# A helical minibinder against a pseudouridine synthase

## The target surface and the starting design

The surface covered by the binder is a shallow patch built from one short helix and several loops. It combines a greasy centre with a rim rich in positive charge, and a flexible, glycine-containing segment lies along one edge. It belongs to a pseudouridine synthase from *Pseudoalteromonas* sp., an enzyme of the family that isomerises uridine in RNA. All structures and outcomes below were computed, not measured: each reported effect on binding reflects a computational score of the interface, and whether any of these designs really binds is unknown.

Target sequence: VIGGAAALVYYAYHKPVGIDCKLNRHDPSSLIHQLPQATRVYPIGRLDKDSRGLLILTNDGELCNQLIHPNFHQPKRYIVTVDKPIDDDFCQTMAAGVPVDKHITLACEVEKLAEQQFSIVLKQGLNRQIRKMAHYCGYKVIDLYRAQFSDLVLKDLNLLEGQFIQINKSDILKELNA

Starting binder sequence, 75 residues: SEEYYRALLDFFDGWEYEDMIYFVLGFAEQKGFSPEEIRELAEEMLRLARESESPEEFARDMVEVMEFIKEWAAQ

This is the structural model for those sequences.
């Protein structure tokens, strides 16, 4: 059946570690095997297979196109746990920008939350960026959790790992829908 | 831009042809394509799928179709 006039739907998904966002039916770890089958939905805002947290799913092609556009610089907040205690210089170095591949990362907000845990807010999404930034500083990421995408905060949804909850478009982008 | 083009290609990475077609048709519908225009677009995308040598080639074609849809809607 062609999904021509299908109603637009939006989900927040609490992605566990080990699920690949690429929709590949031949890969057992693919997100495609977790999705509801009644309505075709697609992930926006990639998370690495070994990352967890907030992922948005929708059949709204205009929203997908908007959110993947390079000029769309909505902040994403991550809570990151590393393999050893964070020293005093780490957050400042990360916030100022570090070499990743062929780029220096953009300045960003970094806050120490605990001895081995920090928060980072990014508007860019270079491949495995947070892990590479931490590595440059001498740290290994042992947990990477996306807590927030734009206006949508995962904890506010009371959503268990591996679960989906239907949301409104405005929950994602309140300013654009006002 | 080249960054946007690459981001959209990455979005389609690993998708089956049918899934890409459904996504693009839904996008066209949102942009105001008529039922006849949707049917014509679907026929073209199916032809591209039959002629495609790889999923990567088809994804590039689908990105170009999305650009066509956006240009059409802007008229």
């Amino acid at each position: 059946v062609i999904g021509g006039a299908a109603a637009l739907v939006y989900y927040a998904y609490h992605k566990p570690v080990g699920i690949d966002c690429k929709l590949n039916r031949h890969d057992p770890s693919s997100l495609i095997h977790q999705l509801p089958q009644a309505t075709r939905v697609y992930p926006i805002g990639r998370l690495d297979k070994d990352s967890r947290g907030l992922l948005i799913l929708t059949n709204d092609g205009e929203l997908c196109n908007q959110l993947i556009h390079p000029n769309f610089h909505q902040p994403k907040r991550y809570i990151v746990t590393v393999d050893k205690p964070i020293d005093d210089d780490f957050c400042q170095t990360m916030a100022a920008g570090v070499p990743v591949d062929k780029h220096i990362t953009l300045a960003c907000e970094v806050e120490k939350l605990a001895e081995q845990q920090f928060s980072i807010v990014l508007k860019q999404g270079l491949n495995r960026q947070i892990r590479k930034m931490a590595h440059y500083c001498g740290y290994k990421v042992i947990d990477l959790y996306r807590a927030q995408f734009s206006d949508l905060v995962l904890k506010d949804l009371n959503l268990l790992e591996g679960q989906f909850i239907q949301i409104n478009k405005s929950d994602i982008l309140k300013e654009l829908n006002a | 831009s080249e960054e946007y083009y690459r981001a959209l290609l990455d979005f389609f990475d690993g998708w089956e042809y049918e899934d890409m077609i459904y996504f693009v048709l839904g996008f066209a519908e949102q942009k105001g394509f008529s039922p006849e225009e949707i049917r014509e677009l679907a026929e073209e995308m199916l032809r591209l799928a039959r002629e495609s040598e790889s999923p990567e080639e088809f994804a590039r074609d689908m990105v170009e179709v999305m650009e066509f849809i956006k240009e059409w809607a802007a008229q």

The binder is a small helical protein that meets the target mainly through its helix 1, its helix 2 and the loop between them. In the starting model, binder Leu8 and Phe11 on helix 1 lay against target Ile68, and Phe11 also touched Cys64. In the loop, binder Trp15 covered target Leu23 and Tyr42. On helix 2, binder Phe23 and Phe27 rested on the target helix around Gly61, while binder Asp10, Asp13, Glu18 and Asp19 faced target Arg46, Lys22, Arg40 and Arg25. Each trial was compared with the baseline, the best design so far.

## The start of helix 2 and the target's short helix

Trial 1 made the change E18A, at the start of binder helix 2. Predicted affinity stayed about the same, and the baseline was kept. Binder Glu18 had packed on target Arg40 and formed a salt bridge with it; Ala18 had no steady contact with the target. Binder Asp19, the next residue, also paired with Arg40 in the baseline, which may be why the loss of one acid cost so little.

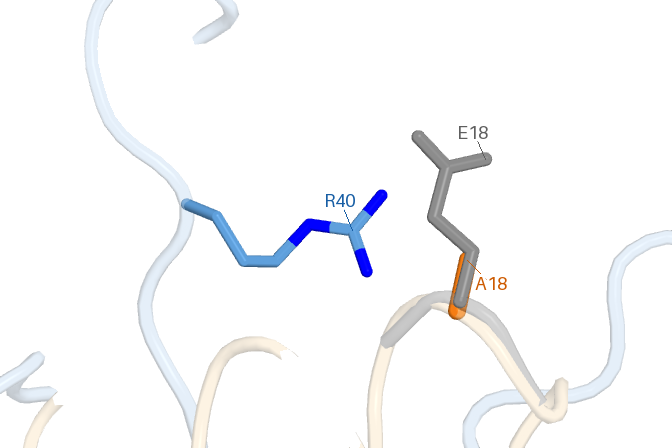
Close-up of E18A with target Arg40; the old side chain is gray, the new one orange and the target residue blue. Only one of the repeated predictions is pictured each time, with dashes for its possible hydrogen bonds; the text goes by what most predictions agree on, which may be fewer bonds.

Trial 2 combined L8W, in the middle of binder helix 1, with R50K on helix 3. The pair was predicted to strengthen binding, and both changes were carried into the new baseline. Binder Leu8 had packed on target Ile68 alone, whereas Trp8 packed on both Ile68 and Asn65. Neither Arg50 nor Lys50 had a steady contact with the target, so the gain more plausibly came from the larger, aromatic surface of Trp8, although the two changes were not separated.

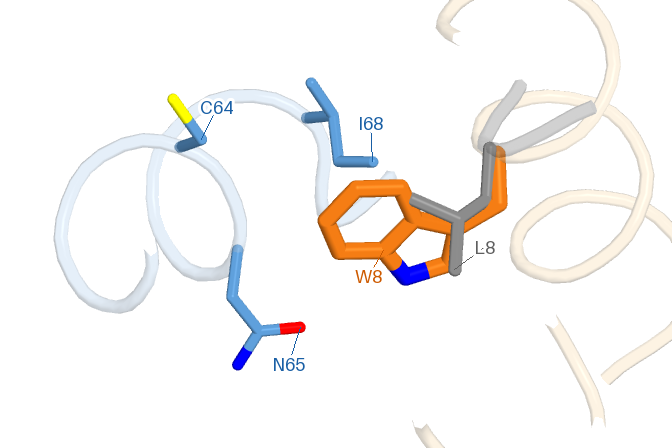
Close-up of L8W with target Cys64, Asn65 and Ile68.

Trial 3 paired D13E, in the loop, with Q30I, midway along binder helix 2. This combination was predicted to weaken binding, so neither change was kept. Binder Glu13 preserved the salt bridge of Asp13 with target Lys22. The clearer loss was at position 30, where the side chain of Gln30 had hydrogen-bonded to target Asp60 and to the backbone of Gly61 and Glu62; Ile30 only packed on Asp60. An aliphatic side chain cannot replace those polar contacts, which probably counted against the design.

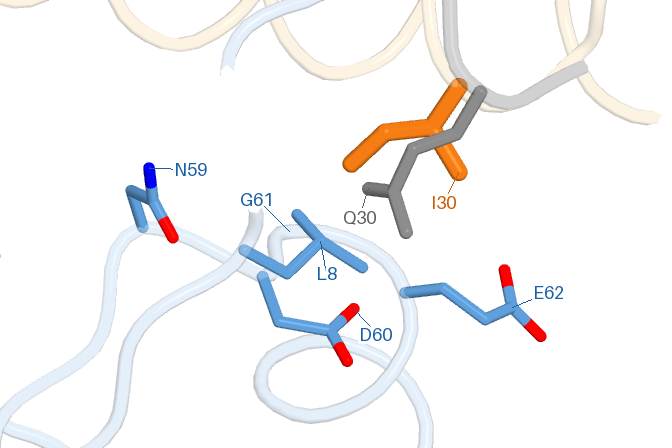
Close-up of Q30I with target Leu8, Asn59, Asp60, Gly61 and Glu62.

Trial 4 tested E3Y, near the beginning of binder helix 1. It was expected to reduce affinity, and Glu3 was retained. The contacts do not explain this result. Binder Glu3 had packed on target Pro70, and Tyr3 kept that contact while adding target His73. Elsewhere, binder Tyr4 gained packing on target Ile68, and binder Lys70 gained a hydrogen bond to target Asn65. More contacts, in this case, did not mean a better prediction.

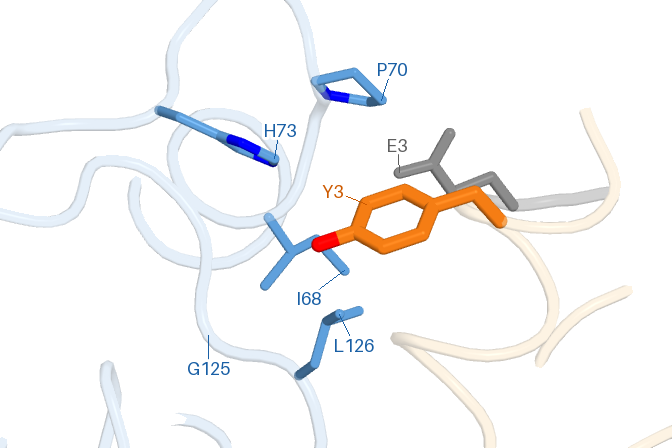
Close-up of E3Y with target Ile68, Pro70, His73, Gly125 and Leu126.

## The loop between helices 1 and 2

Trial 5 brought together E16D, in the loop, and F23N, on binder helix 2. Predicted affinity decreased sharply, and both changes were dropped. In the baseline, binder Glu16 packed on target Arg25 and formed a salt bridge with it, while binder Phe23 packed on target Tyr42, Gly61 and Cys64. The altered design was not placed on the target with any confidence, so its contacts cannot be compared. Swapping an aromatic ring for a small polar side chain at this greasy spot is the likelier cause, but this trial alone could not assign the loss.

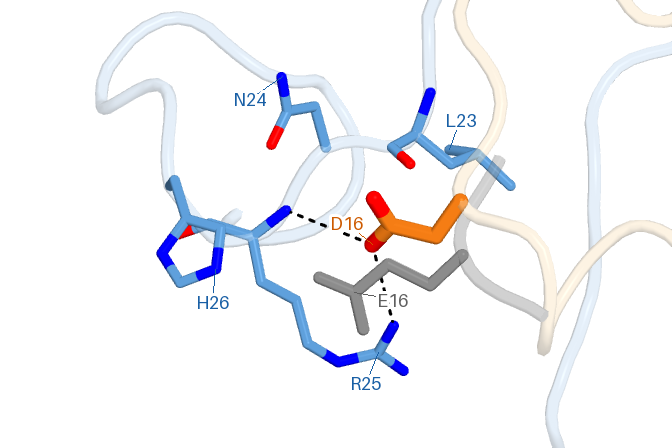
Close-up of E16D with target Leu23, Asn24, Arg25 and His26.

Trial 6 joined W15Y, in the loop, to D19W, on the first turns of binder helix 2. It was predicted to impair binding severely, and the baseline stood. Binder Tyr15 still packed on target Leu23 but exchanged Tyr42 for Pro43. Binder Asp19 had formed salt bridges with target Arg25 and Arg40; Trp19 instead packed on target Leu23, Ile32, Arg40 and Val41. The new packing evidently did not compensate in the model, perhaps because Trp carries no charge to balance the two arginines. The share of each change remains unknown.

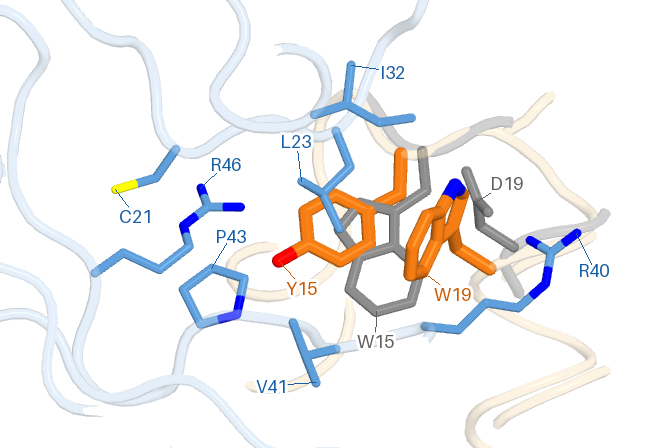
Close-up of D19W and W15Y with target Cys21, Leu23, Ile32, Arg40, Val41, Pro43 and Arg46.

## The glycine-containing edge and the loop

Trial 7 made a single change, E29R, on the face of binder helix 2 that looks towards target residues 2 to 5. Predicted affinity increased, and Arg29 entered the baseline. Binder Glu29 had only packed on target Ala5. The side chain of Arg29 packed on Gly3 as well as Ala5, and hydrogen-bonded to the backbone of target Ile2 and Gly3. A longer side chain that covers more of this edge is a reasonable explanation for the gain.

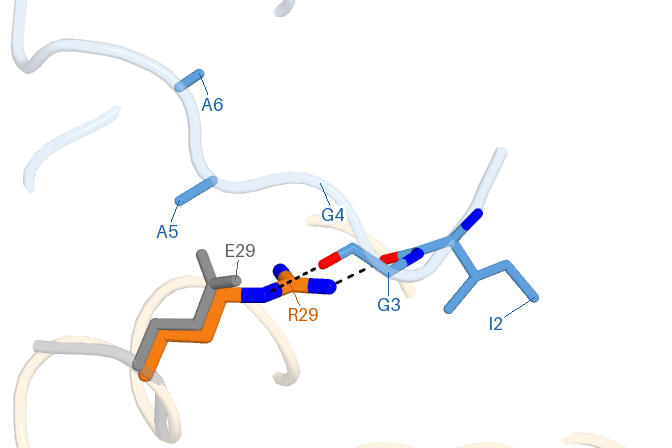
Close-up of E29R with target Ile2, Gly3, Gly4, Ala5 and Ala6.

Trial 8 combined A7G, on binder helix 1, with E16D, the loop change seen earlier beside F23N. The pair was predicted to improve binding, and both changes were carried forward. Binder Asp16 kept nearly everything Glu16 had offered: the backbone-to-backbone hydrogen bond with target Leu23, the side-chain hydrogen bond to the backbone of Arg25, and the salt bridge with Arg25. It lost only its packing on Arg25. Binder Gly7 made just a marginal contact with target Ile68, where Ala7 had packed, but binder Tyr4 and Phe11 now packed there, and binder Trp15 reached target Lys22. The smaller residue may have given its neighbours room, though the trial does not say which change mattered. It does show that Asp16 can be accommodated, which adds to the suspicion against F23N in trial 5.

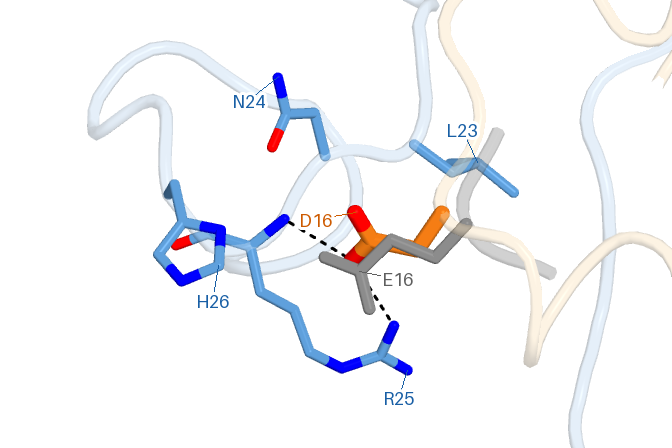
Close-up of E16D with target Leu23, Asn24, Arg25 and His26.

## The far half of helix 2 and the centre of helix 1

Trial 9 changed two neighbours on binder helix 2, F27L and K31H. Together they were predicted to weaken binding greatly, and neither was kept. Binder Leu27 packed on target Gly61 and Glu62 just as Phe27 had. Binder His31 still packed on Glu62 and hydrogen-bonded to it, but the salt bridge made by Lys31 was gone. Further away, binder Phe11 lost target Ile44, Trp15 lost Lys22, and Asp16 lost its backbone hydrogen bond with Leu23. Less aromatic surface and a weaker charge pairing could both have contributed; the trial does not separate them.

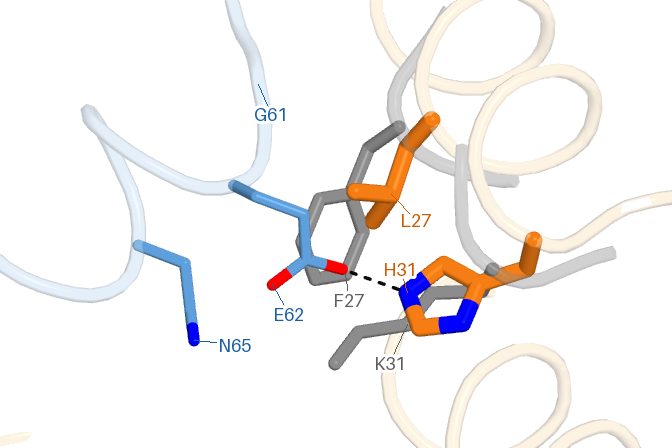
Close-up of F27L and K31H with target Gly61, Glu62 and Asn65.

Trial 10 returned to two earlier positions with D13F and Q30N. The combination was expected to reduce affinity, and the baseline was unchanged. Binder Phe13 packed on target Lys22 but could not form the salt bridge of Asp13. Binder Asn30, although polar like Gln30, lost the hydrogen bonds to target Asp60 and to the backbone of Gly61 and Glu62, keeping only marginal contacts nearby. Its side chain is one carbon shorter, which may be too short here.

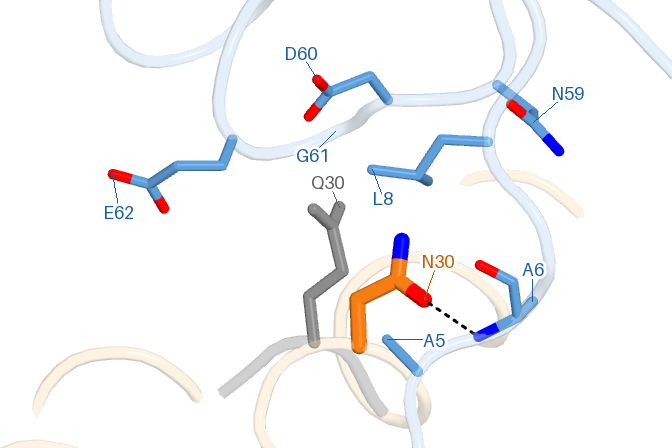
Close-up of Q30N with target Ala5, Ala6, Leu8, Asn59, Asp60, Gly61 and Glu62.

Trial 11 tested W8H alone, on binder helix 1. Predicted affinity decreased by a large margin, so Trp8 stayed. Binder Trp8 had packed on target Cys64, Asn65 and Ile68; His8 packed only on Ile68, with a hydrogen bond to Asn65. Binder Tyr4 also lost its packing on Ile68, and Phe11 its packing on Ile44. A smaller, more polar ring probably suits this greasy centre poorly, even with a hydrogen bond gained.

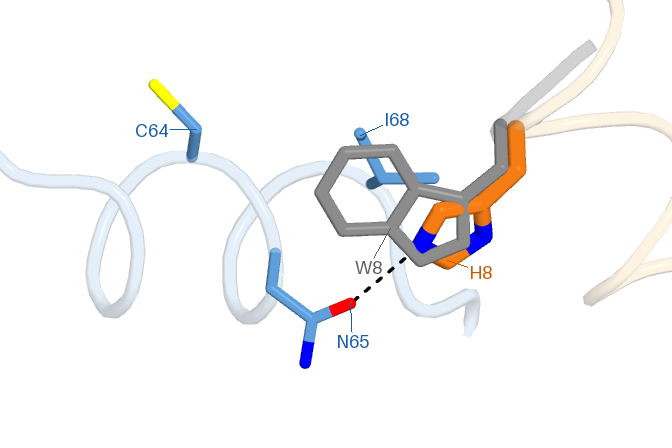
Close-up of W8H with target Cys64, Asn65 and Ile68.

## The charged rim and the helix edges

Trial 12 repeated E18A, this time with K70R on binder helix 4. The pair was predicted to impair binding strongly, and both changes were set aside. Binder Ala18 lost the side-chain salt bridge with target Arg40, leaving a hydrogen bond from its backbone. Residue 70 made only marginal contact with target Asn65 as either Lys or Arg. In the loop, binder Trp15 lost target Lys22, and Asp16 lost its contacts with Leu23 and Asn24. Since E18A had been nearly neutral alone on an earlier baseline, the contacts do not settle why the drop was so large.

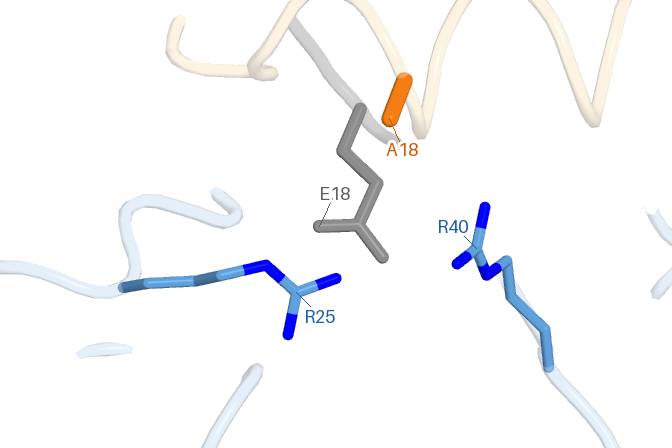
Close-up of E18A with target Arg25 and Arg40.

Trial 13 made the change D10G, on binder helix 1. Binding was predicted to be much the same, and Asp10 remained in the baseline. In this baseline, residue 10 met target Arg46 through a backbone hydrogen bond, and Gly10 kept it. A contact made by the backbone does not need the acidic side chain, which fits the flat result.

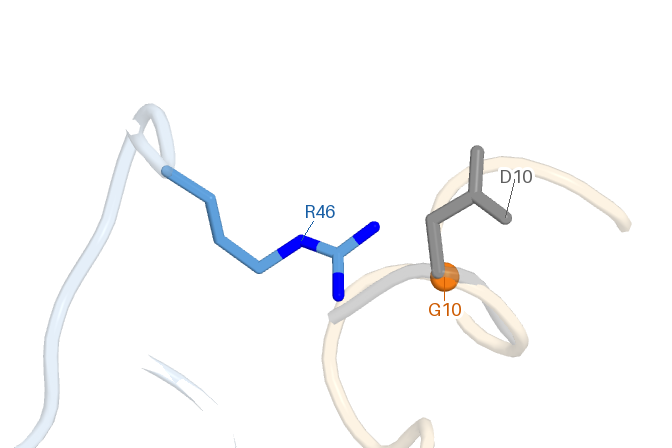
Close-up of D10G with target Arg46.

Trial 14 tested Y22F, on binder helix 2. No real shift in affinity was predicted, and Tyr22 was kept. Binder Phe22 still packed on target Arg40, though it lost Ile2. The retained aromatic ring probably matters more here than the hydroxyl group.

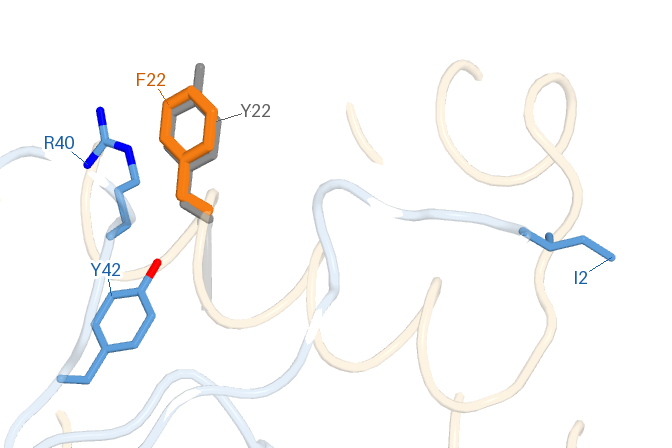
Close-up of Y22F with target Ile2, Arg40 and Tyr42.

Trial 15 paired R29Y, on binder helix 2, with I38V, on helix 3. Predicted affinity was again about level, and the baseline did not change. Binder Tyr29 gave up the hydrogen bond of Arg29 to the backbone of target Ile2, but packed on Ile2, Gly4 and Ala5. Binder Ile38 had made only a marginal contact with Ile2, and Val38 made no steady one. Either large side chain at position 29 can apparently cover this edge.

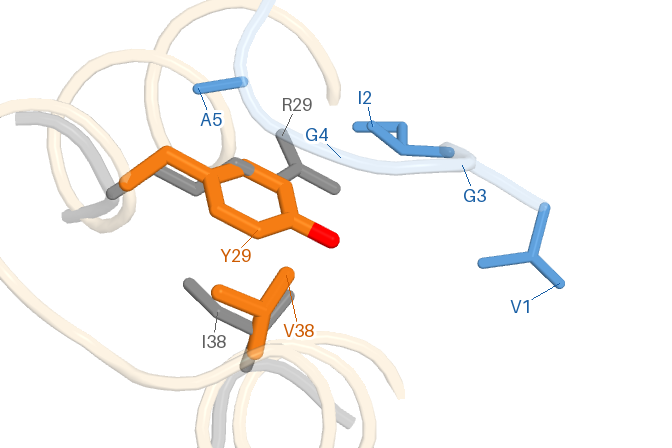
Close-up of R29Y and I38V with target Val1, Ile2, Gly3, Gly4 and Ala5.

The best design overall was therefore the one reached in trial 8, which carries A7G, L8W, E16D, E29R and R50K. Its predicted affinity was far better than that of the starting design, and its interface was modelled with confidence.

Final binder sequence: SEEYYRGWLDFFDGWDYEDMIYFVLGFARQKGFSPEEIRELAEEMLRLAKESESPEEFARDMVEVMEFIKEWAAQ

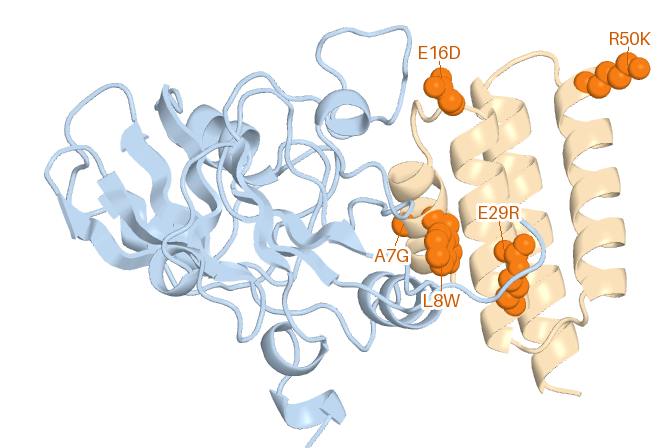
The whole final complex, with the target in pale blue, the binder in pale orange and the side chains that differ from the start as orange spheres.

## What this target wants from a binder

The predictions favor a broad, greasy centre on the binder. Position 8 gave the clearest lesson: Trp was preferred to His when tested alone, and probably to Leu, against target Cys64, Asn65 and Ile68. Binder Phe11 shares this region but was never varied. Aromatic residues at positions 15, 23 and 27 also appear valuable, although each was changed only alongside another residue.

Around that centre, the predictions favor acids facing the target's basic rim. At position 16, Asp served well beside target Arg25. Asp13 and Asp19 matched target Lys22 and the pair Arg25 and Arg40, but their worth was never isolated. Glu18 remains ambiguous, harmless to lose in one trial and part of a large loss in another. Asp10 could become Gly without predicted cost.

Gln30 is best kept for its hydrogen bonds around target Asp60, since both replacements accompanied weaker predictions, each with a change at position 13. Lys31 suits target Glu62, with similar doubt. Position 29 favors a long or large side chain, Arg over Glu, with Tyr about equal to Arg. Position 22 accepts Tyr or Phe.

What the predictions advise against is shrinking or polarising the aromatic centre, trading Asp19 for a bulky neutral residue, and judging a change by its number of contacts: E3Y added contacts and still fared worse.